# A two-helix minibinder on a Fis family transcriptional regulator

The surface this binder covers is formed mostly by helices, with loops at its edges. Leucine, isoleucine and aromatic side chains offer nonpolar patches, interspersed with polar and charged groups. The target is a Fis family transcriptional regulator from Caballeronia, possibly a single domain of it. The 70-residue binder meets it with two helices joined by an acidic loop.

Target sequence: MSLQFHLALAACRQQGNGNSYQFNELLRALYIAYHLQEMGFGALPLQVFAGAEFGMNASLSKRKEDQAWFVDARTASLLEQILALHDYQLSAIRLKDLTTAIERLEHFIRSQRASPLPNELRVEARKLAAELPSEAESPRPTKQDKHS

Starting binder: SIRERLEKIIEKIQKKQDKAADKALKKVKKDNDDDDDDDDDGGIFYQLLSVDREAWYQVQILQLIIEKLD

In silico complex, binder last:
């Protein structure tokens, strides 16, 4: 299960590779990890979840027909943190904890709500994204992606 | 081989899911374009996850079967 999430991220961050199944795997991992943290498993800043959700939503808004399903570099970095948290969670939880988190995700899907995250975090994420320069990048050699 | 047959079935399921996901996204974007509303993109994720829910469980089961073949 966790290997598939890391492979999904690798596919969606690479040019022309991601599909909707992989994109949705990342979305499921984001929400499951969020719910598990609410249950006491992990301490990732909540802004990371909201930022990743916002970035994934922005990717869908920009995506044109027949393009790959993708995430940008900032969103991929946030998802890496979420997937690292989830790897820890899978080592620490019992099956009942995972089942509960999955049931909360299923409730969200049936709820027809925009997000299971608190609205205050979503507003903060939108505000932070608007403050980031979209063209300002440092061509530094620190962006080495060894994970597949 | 049995493994190759199962992997082909998974690929077919994901391809069918891709078409359903594109259709759902097009519908949402069409509605947004007509309205020129800038705050309407938050309602797509439950739809995407709903559309692929059955495919996701089918692929999970098939992958467990493939793992057991080894």
């Amino acid at each position: 299960m966790s290997l598939q999430f890391h492979l999904a991220l690798a596919a969606c961050r690479q040019q022309g590779n991601g599909n909707s199944y992989q994109f949705n795997e990342l979305l499921r991992a984001l929400y499951i990890a969020y719910h598990l943290q609410e249950m006491g498993f992990g301490a990732l800043p909540l802004q990371v979840f909201a930022g990743a959700e916002f970035g994934m939503n922005a990717s869908l808004s920009k995506r044109k027909e027949d393009q790959a399903w993708f995430v940008d570099a900032r969103t991929a970095s946030l998802l890496e943190q979420i997937l690292a948290l989830h790897d820890y969670q899978l080592s620490a939880i019992r099956l009942k904890d995972l089942t509960t988190a999955i049931e909360r995700l299923e409730h969200f899907i049936r709820s027809q709500r925009a997000s299971p995250l608190p609205n205050e975090l979503r507003v903060e994420a939108r505000k932070l994204a608007a403050e980031l320069p979209s063209e300002a990048e440092s061509p530094r050699p620190t962006k080495q992606d060894k994970h597949s | 081989s049995i493994r190759e047959r199962l992997e082909k079935i998974i690929e077919k399921i994901q391809k069918k899911q891709d078409k359903a996901a594109d259709k759902a996204l097009k519908k949402v974007k069409k509605d947004n374009d007509d309205d020129d509303d800038d705050d309407d993109d938050g309602g797509i994720f439950y739809q995407l996850l709903s559309v692929d829910r059955e495919a996701w469980y089918q692929v999970q089961i098939l992958q467990l079967i493939i793992e057991k073949l080894d």

Every structure here is a model, and every verdict on binding comes from computation, not experiment. Each step mutates the binder and is compared with the best design so far.

## Step 1: Glutamate in place of Asp22

Predicted affinity holds about steady, and the starting design stays. Either acid on the first helix forms a salt bridge with the target's Arg63 while lying near its like-charged Asp66, so the extra length changes little.

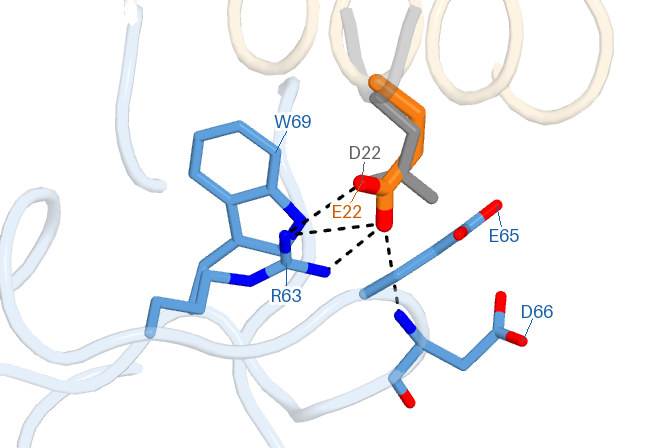
Glutamate in place of Asp22 near Arg63, Glu65, Asp66 and Trp69, with the old side chain gray, the new one orange and target residues blue. Throughout, dashed lines are the polar contacts of just the one model drawn; the description keeps to bonds found in a majority of the models.

## Step 2: Lysine in place of Asp22, methionine in place of Tyr46, glutamine in place of Trp56

The trio is predicted to be harmful and is discarded. Lysine gives up the salt bridge to the target's Arg63. On the second helix, methionine trades the target's Gln112 and Arg113 for Tyr31, Leu105 and Pro116, while glutamine keeps tryptophan's neighbors with a smaller surface. Any of these could contribute.

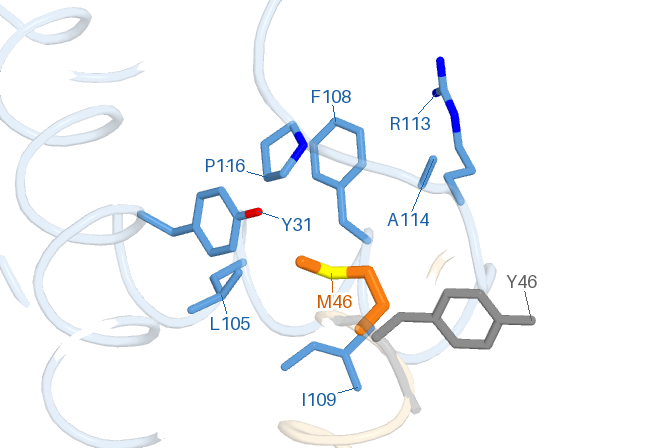
Methionine in place of Tyr46, with target residues including Tyr31, Leu105, Phe108 and Ile109.

## Step 3: Glutamate in place of Trp56

Predicted affinity falls, so tryptophan stays. Glutamate still touches the target's Tyr21 and Arg28 and adds a salt bridge to the latter, but the binder's Leu49 loses the target's Asn24. The new charge pair may not repay the loss of a flat ring, particularly with the target's acidic Glu25 nearby.

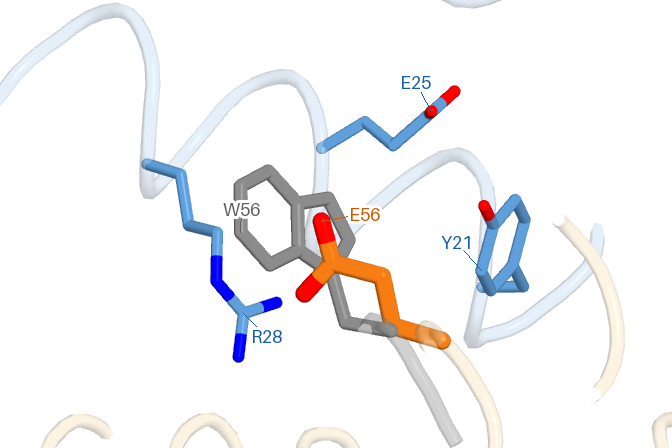
Glutamate in place of Trp56 near the target's Tyr21, Glu25 and Arg28.

## Step 4: Leucine in place of Asp41

This loop mutation is predicted to stabilize the complex and is carried forward. Aspartate rests only against the target's Asn57. Leucine hydrogen-bonds to that residue through its backbone and lies against the target's Leu60 and Ser61, probably extending the nonpolar cluster that the binder's Ile44 and Phe45 form around Leu60.

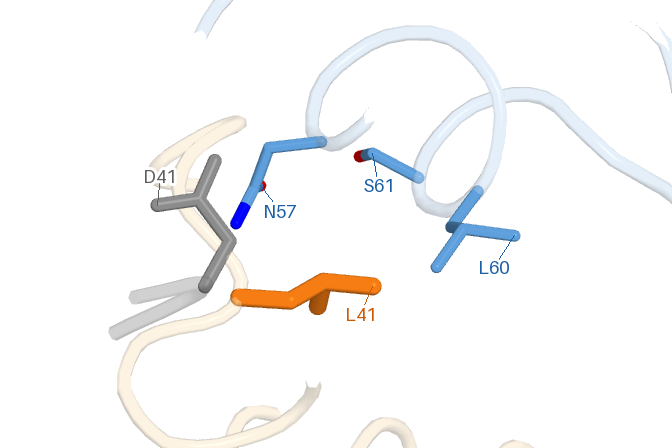
Leucine in place of Asp41 beside the target's Asn57, Leu60 and Ser61.

## Step 5: Isoleucine in place of Gln17, asparagine in place of Asp40, tyrosine in place of Gln63

Predicted affinity falls sharply, and the set is dropped. The original side chains hydrogen-bond to the target: Gln17 to Ser20 and the Tyr21 backbone, Gln63 to Gln4, and Asp40 to Asn57, alongside a salt bridge to Arg126. The mutant cannot be placed reliably, so which of these matter is unresolved.

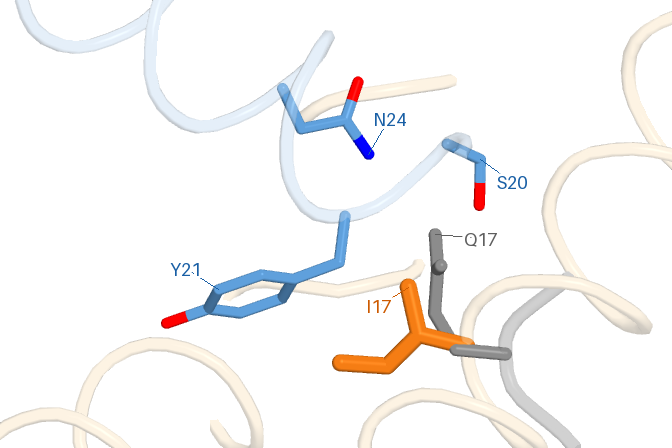
Isoleucine in place of Gln17, with the target's Ser20, Tyr21 and Asn24.

## Step 6: Histidine in place of Trp56

Predicted affinity rises, and histidine joins Leu41 in the best design so far. It lets go of the target's Tyr21, stays against Arg28 and gains a hydrogen bond to Glu25. Unlike glutamate, it offers both a flat ring and a hydrogen-bond donor, which plausibly suits this arginine and acid. The binder's Gln60 loses its bond to the target's Tyr21 with every replacement for Trp56, so that loss does not distinguish them.

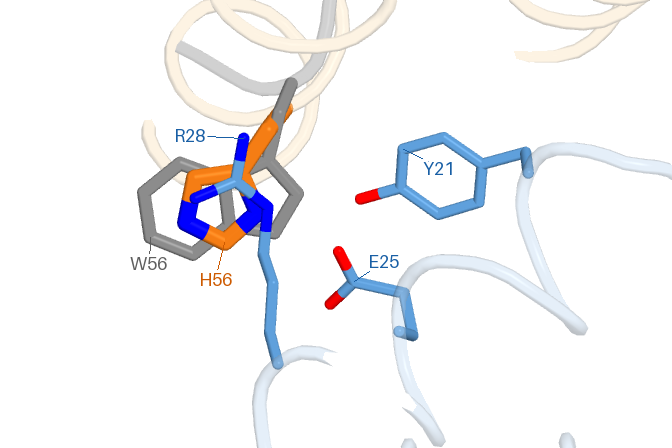
Histidine in place of Trp56 near the target's Tyr21, Glu25 and Arg28.

## Step 7: Valine in place of Leu25

The mutation is predicted to be harmless, but without a gain leucine stays. The shorter valine on the first helix keeps the target's Trp69 and no longer reaches Leu60, which other binder residues still cover.

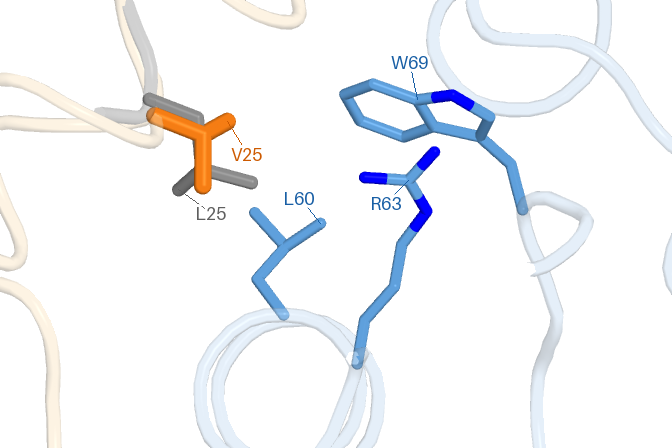
Valine in place of Leu25 near the target's Leu60, Arg63 and Trp69.

## Step 8: Asparagine in place of Gln17, tyrosine in place of Ser50, glycine in place of Asp52

Together these are predicted to be advantageous, and all three are kept. Gln17 by now only grazes the target, whereas asparagine hydrogen-bonds to its Ser20 through both side chain and backbone. On the second helix, tyrosine settles against the target's Ile109, which serine hardly reaches. Glycine sacrifices a salt bridge to the target's Arg28 but removes a negative charge beside Glu25. No mutation can be credited alone.

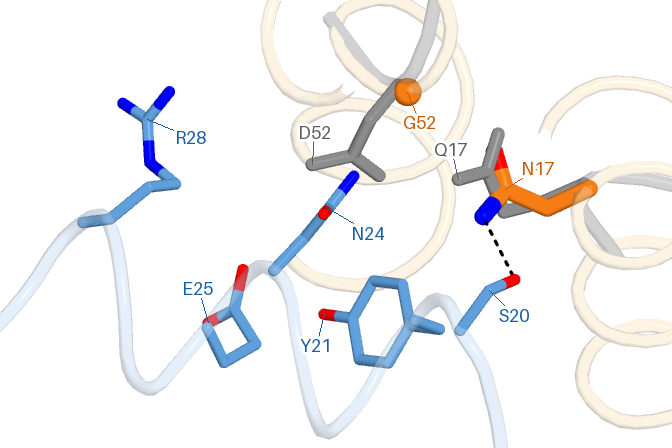
Asparagine in place of Gln17 and glycine in place of Asp52, with the target's Ser20, Tyr21, Asn24, Glu25 and Arg28.

## Step 9: Leucine in place of Ala21, valine in place of Ile44, serine in place of Tyr46

This combination is predicted to destabilize the complex and is set aside. Valine keeps the target's Leu60, but serine falls short of Gln112 and Arg113. Leucine spreads from the target's Trp69 onto Ser20 and Asn24, while the binder's Asn17 loses its bonds to Ser20. Crowding there, or the missing tyrosine ring, may be responsible.

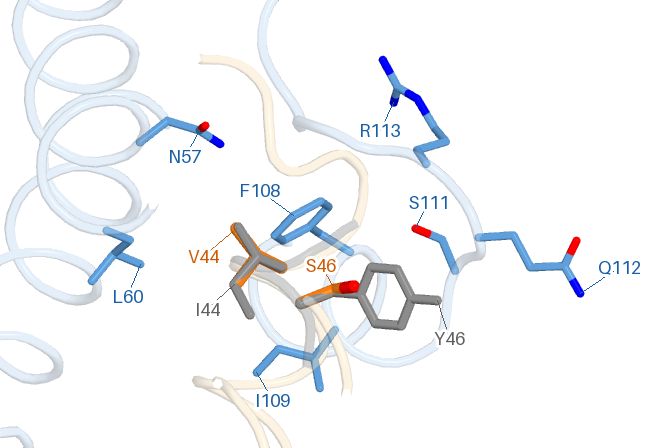
Serine in place of Tyr46 and valine in place of Ile44, with target residues including Leu60, Phe108, Ile109, Gln112 and Arg113.

## Step 10: Phenylalanine in place of Leu49

Predicted affinity falls, and leucine remains. It nestles among the target's Asn24, Leu27, Arg28, Tyr31, Phe108 and Ile109. Phenylalanine gains Leu105 and loses Asn24, while the binder's Tyr46 parts from the target's Phe108 and Arg113. The larger ring seems to displace its neighbors.

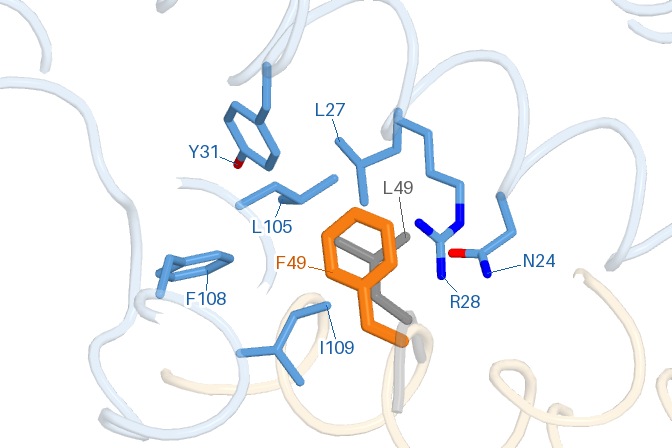
Phenylalanine in place of Leu49 among target residues including Leu27, Tyr31, Leu105 and Phe108.

## Step 11: Phenylalanine in place of Leu25

The ring is predicted to be tolerated, with no advantage, and is not adopted. It keeps the target's Leu60 and exchanges Trp69 for Arg63, while the binder's Lys29 loses its bond to the Leu60 backbone. Position 25 appears to accept varied nonpolar shapes.

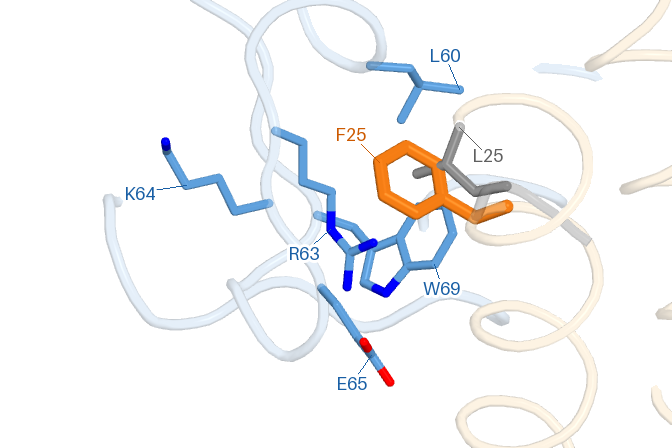
Phenylalanine in place of Leu25 near target residues including Leu60, Arg63 and Trp69.

## Step 12: Serine in place of Asn32

Predicted affinity barely moves, so asparagine stays. Neither side chain at this first-helix position makes lasting contact with the target.

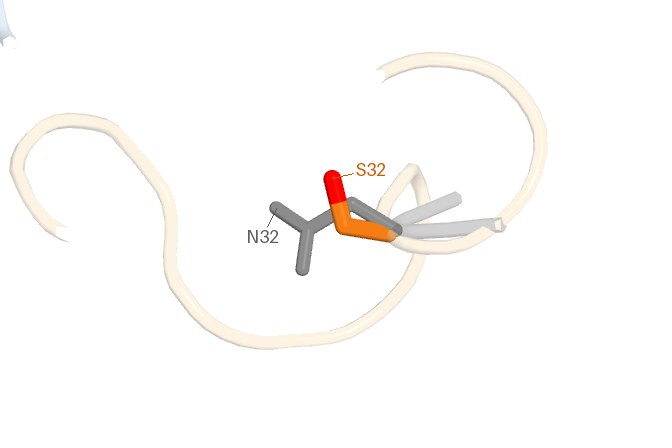
Serine in place of Asn32, with no target residue close enough to draw.

## Step 13: Alanine in place of Leu64

This mutation is predicted to be neutral and is left behind. Both residues, late in the second helix, stay clear of the interface.

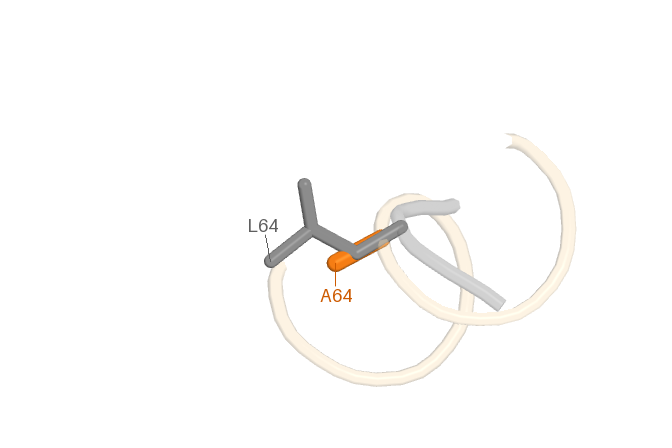
Alanine in place of Leu64, with no target residue near enough to show.

## Step 14: Isoleucine in place of Ala21, tyrosine in place of Phe45, arginine in place of His56

The set is predicted to be severely damaging and is rejected. No dependable model of the complex emerges, so explanations are tentative. Isoleucine could crowd the target's Trp69, where alanine fits. Tyrosine adds a hydroxyl where Phe45 lies against the target's nonpolar Leu27, Met56 and Leu60. Arginine puts a positive charge where histidine meets the target's Arg28.

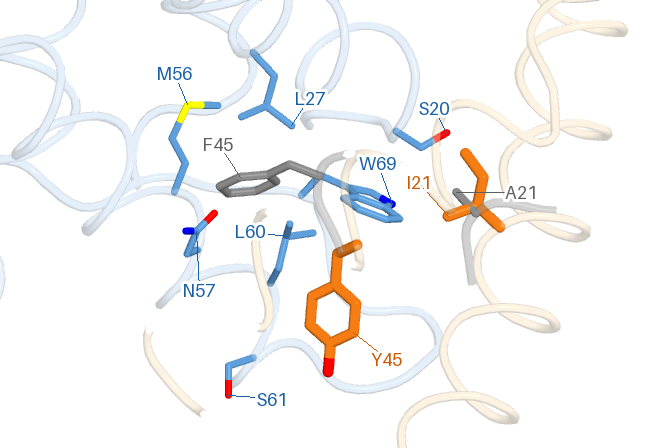
Tyrosine in place of Phe45 and isoleucine in place of Ala21, with target residues including Leu27, Met56, Leu60 and Trp69.

## Step 15: Serine in place of Ala21, glutamate in place of both Asp37 and Asp38

Predicted affinity is essentially unchanged, and none is retained. Serine stays against the target's Trp69 and adds a hydrogen bond to Ser20. In the binder's loop, Glu38 reaches a salt bridge with the target's Arg126, while position 37 remains free. The added bonds bring no evident gain, perhaps because water competes for them.

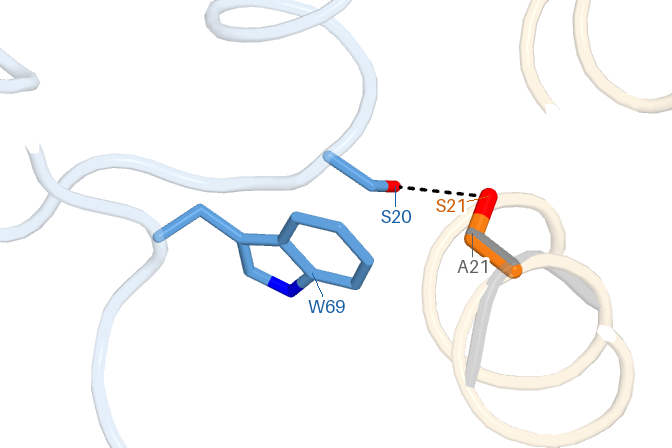
Serine in place of Ala21 beside the target's Ser20 and Trp69.

## Step 16: Serine in place of Asp37, lysine in place of Leu41, glutamate in place of Leu48

These mutations are predicted to destabilize the complex greatly and are discarded. The mutant's position on the target is uncertain. Asp37 has no stable partner, but Leu41 and Leu48 cover the target's Leu60 and Trp69, respectively, so charging these nonpolar contacts is the likelier cause.

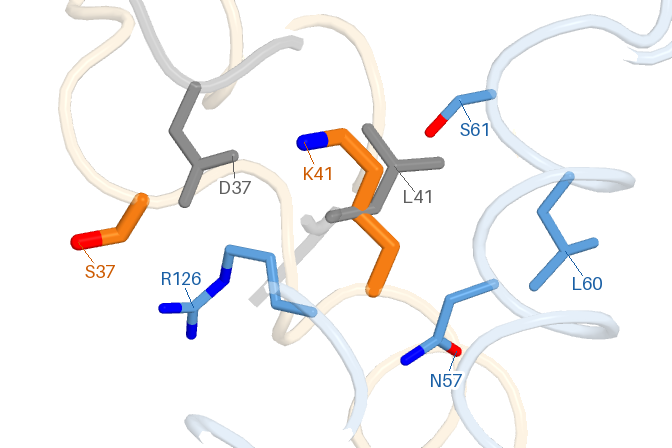
Lysine in place of Leu41 and serine in place of Asp37, with the target's Asn57, Leu60, Ser61 and Arg126.

## The resulting design

The best design overall comes from step 8 and carries Asn17, Leu41, Tyr50, Gly52 and His56. Its interface is modelled with confidence, and its predicted affinity is far above that of the starting binder.

Final binder: SIRERLEKIIEKIQKKNDKAADKALKKVKKDNDDDDDDDDLGGIFYQLLYVGREAHYQVQILQLIIEKLD

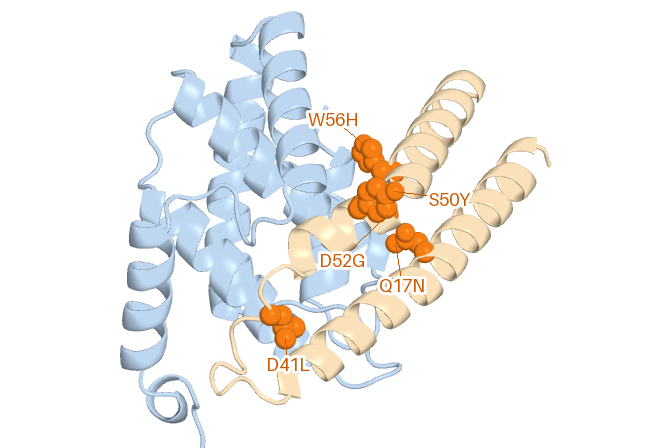
The whole complex, with the target pale blue, the binder pale orange and side chains that differ from the start as orange spheres.

## What this target wants from a binder

The predictions favor a nonpolar center: binder Leu41, Ile44 and Phe45 around the target's Leu60, Leu48 on Trp69, Tyr46 and Tyr50 on Ile109, and Leu49 between Leu27, Tyr31 and Phe108. Position 25 accepts several hydrophobic sizes.

Around that center, they favor histidine at binder position 56, facing the target's Glu25 and Arg28. The best model also has Asn17 and Asp18 hydrogen-bonded to the target's Ser20, and binder Asp22, Lys26 and Arg53 paired with target Arg63, Glu65 and Glu106.

The predictions disfavor phenylalanine at position 49 and glutamate at 56. Less certainly, because these mutations come in groups, they argue against bulk at 21, a hydroxyl at 45, losing the ring at 46, and lysine at 41 or glutamate at 48.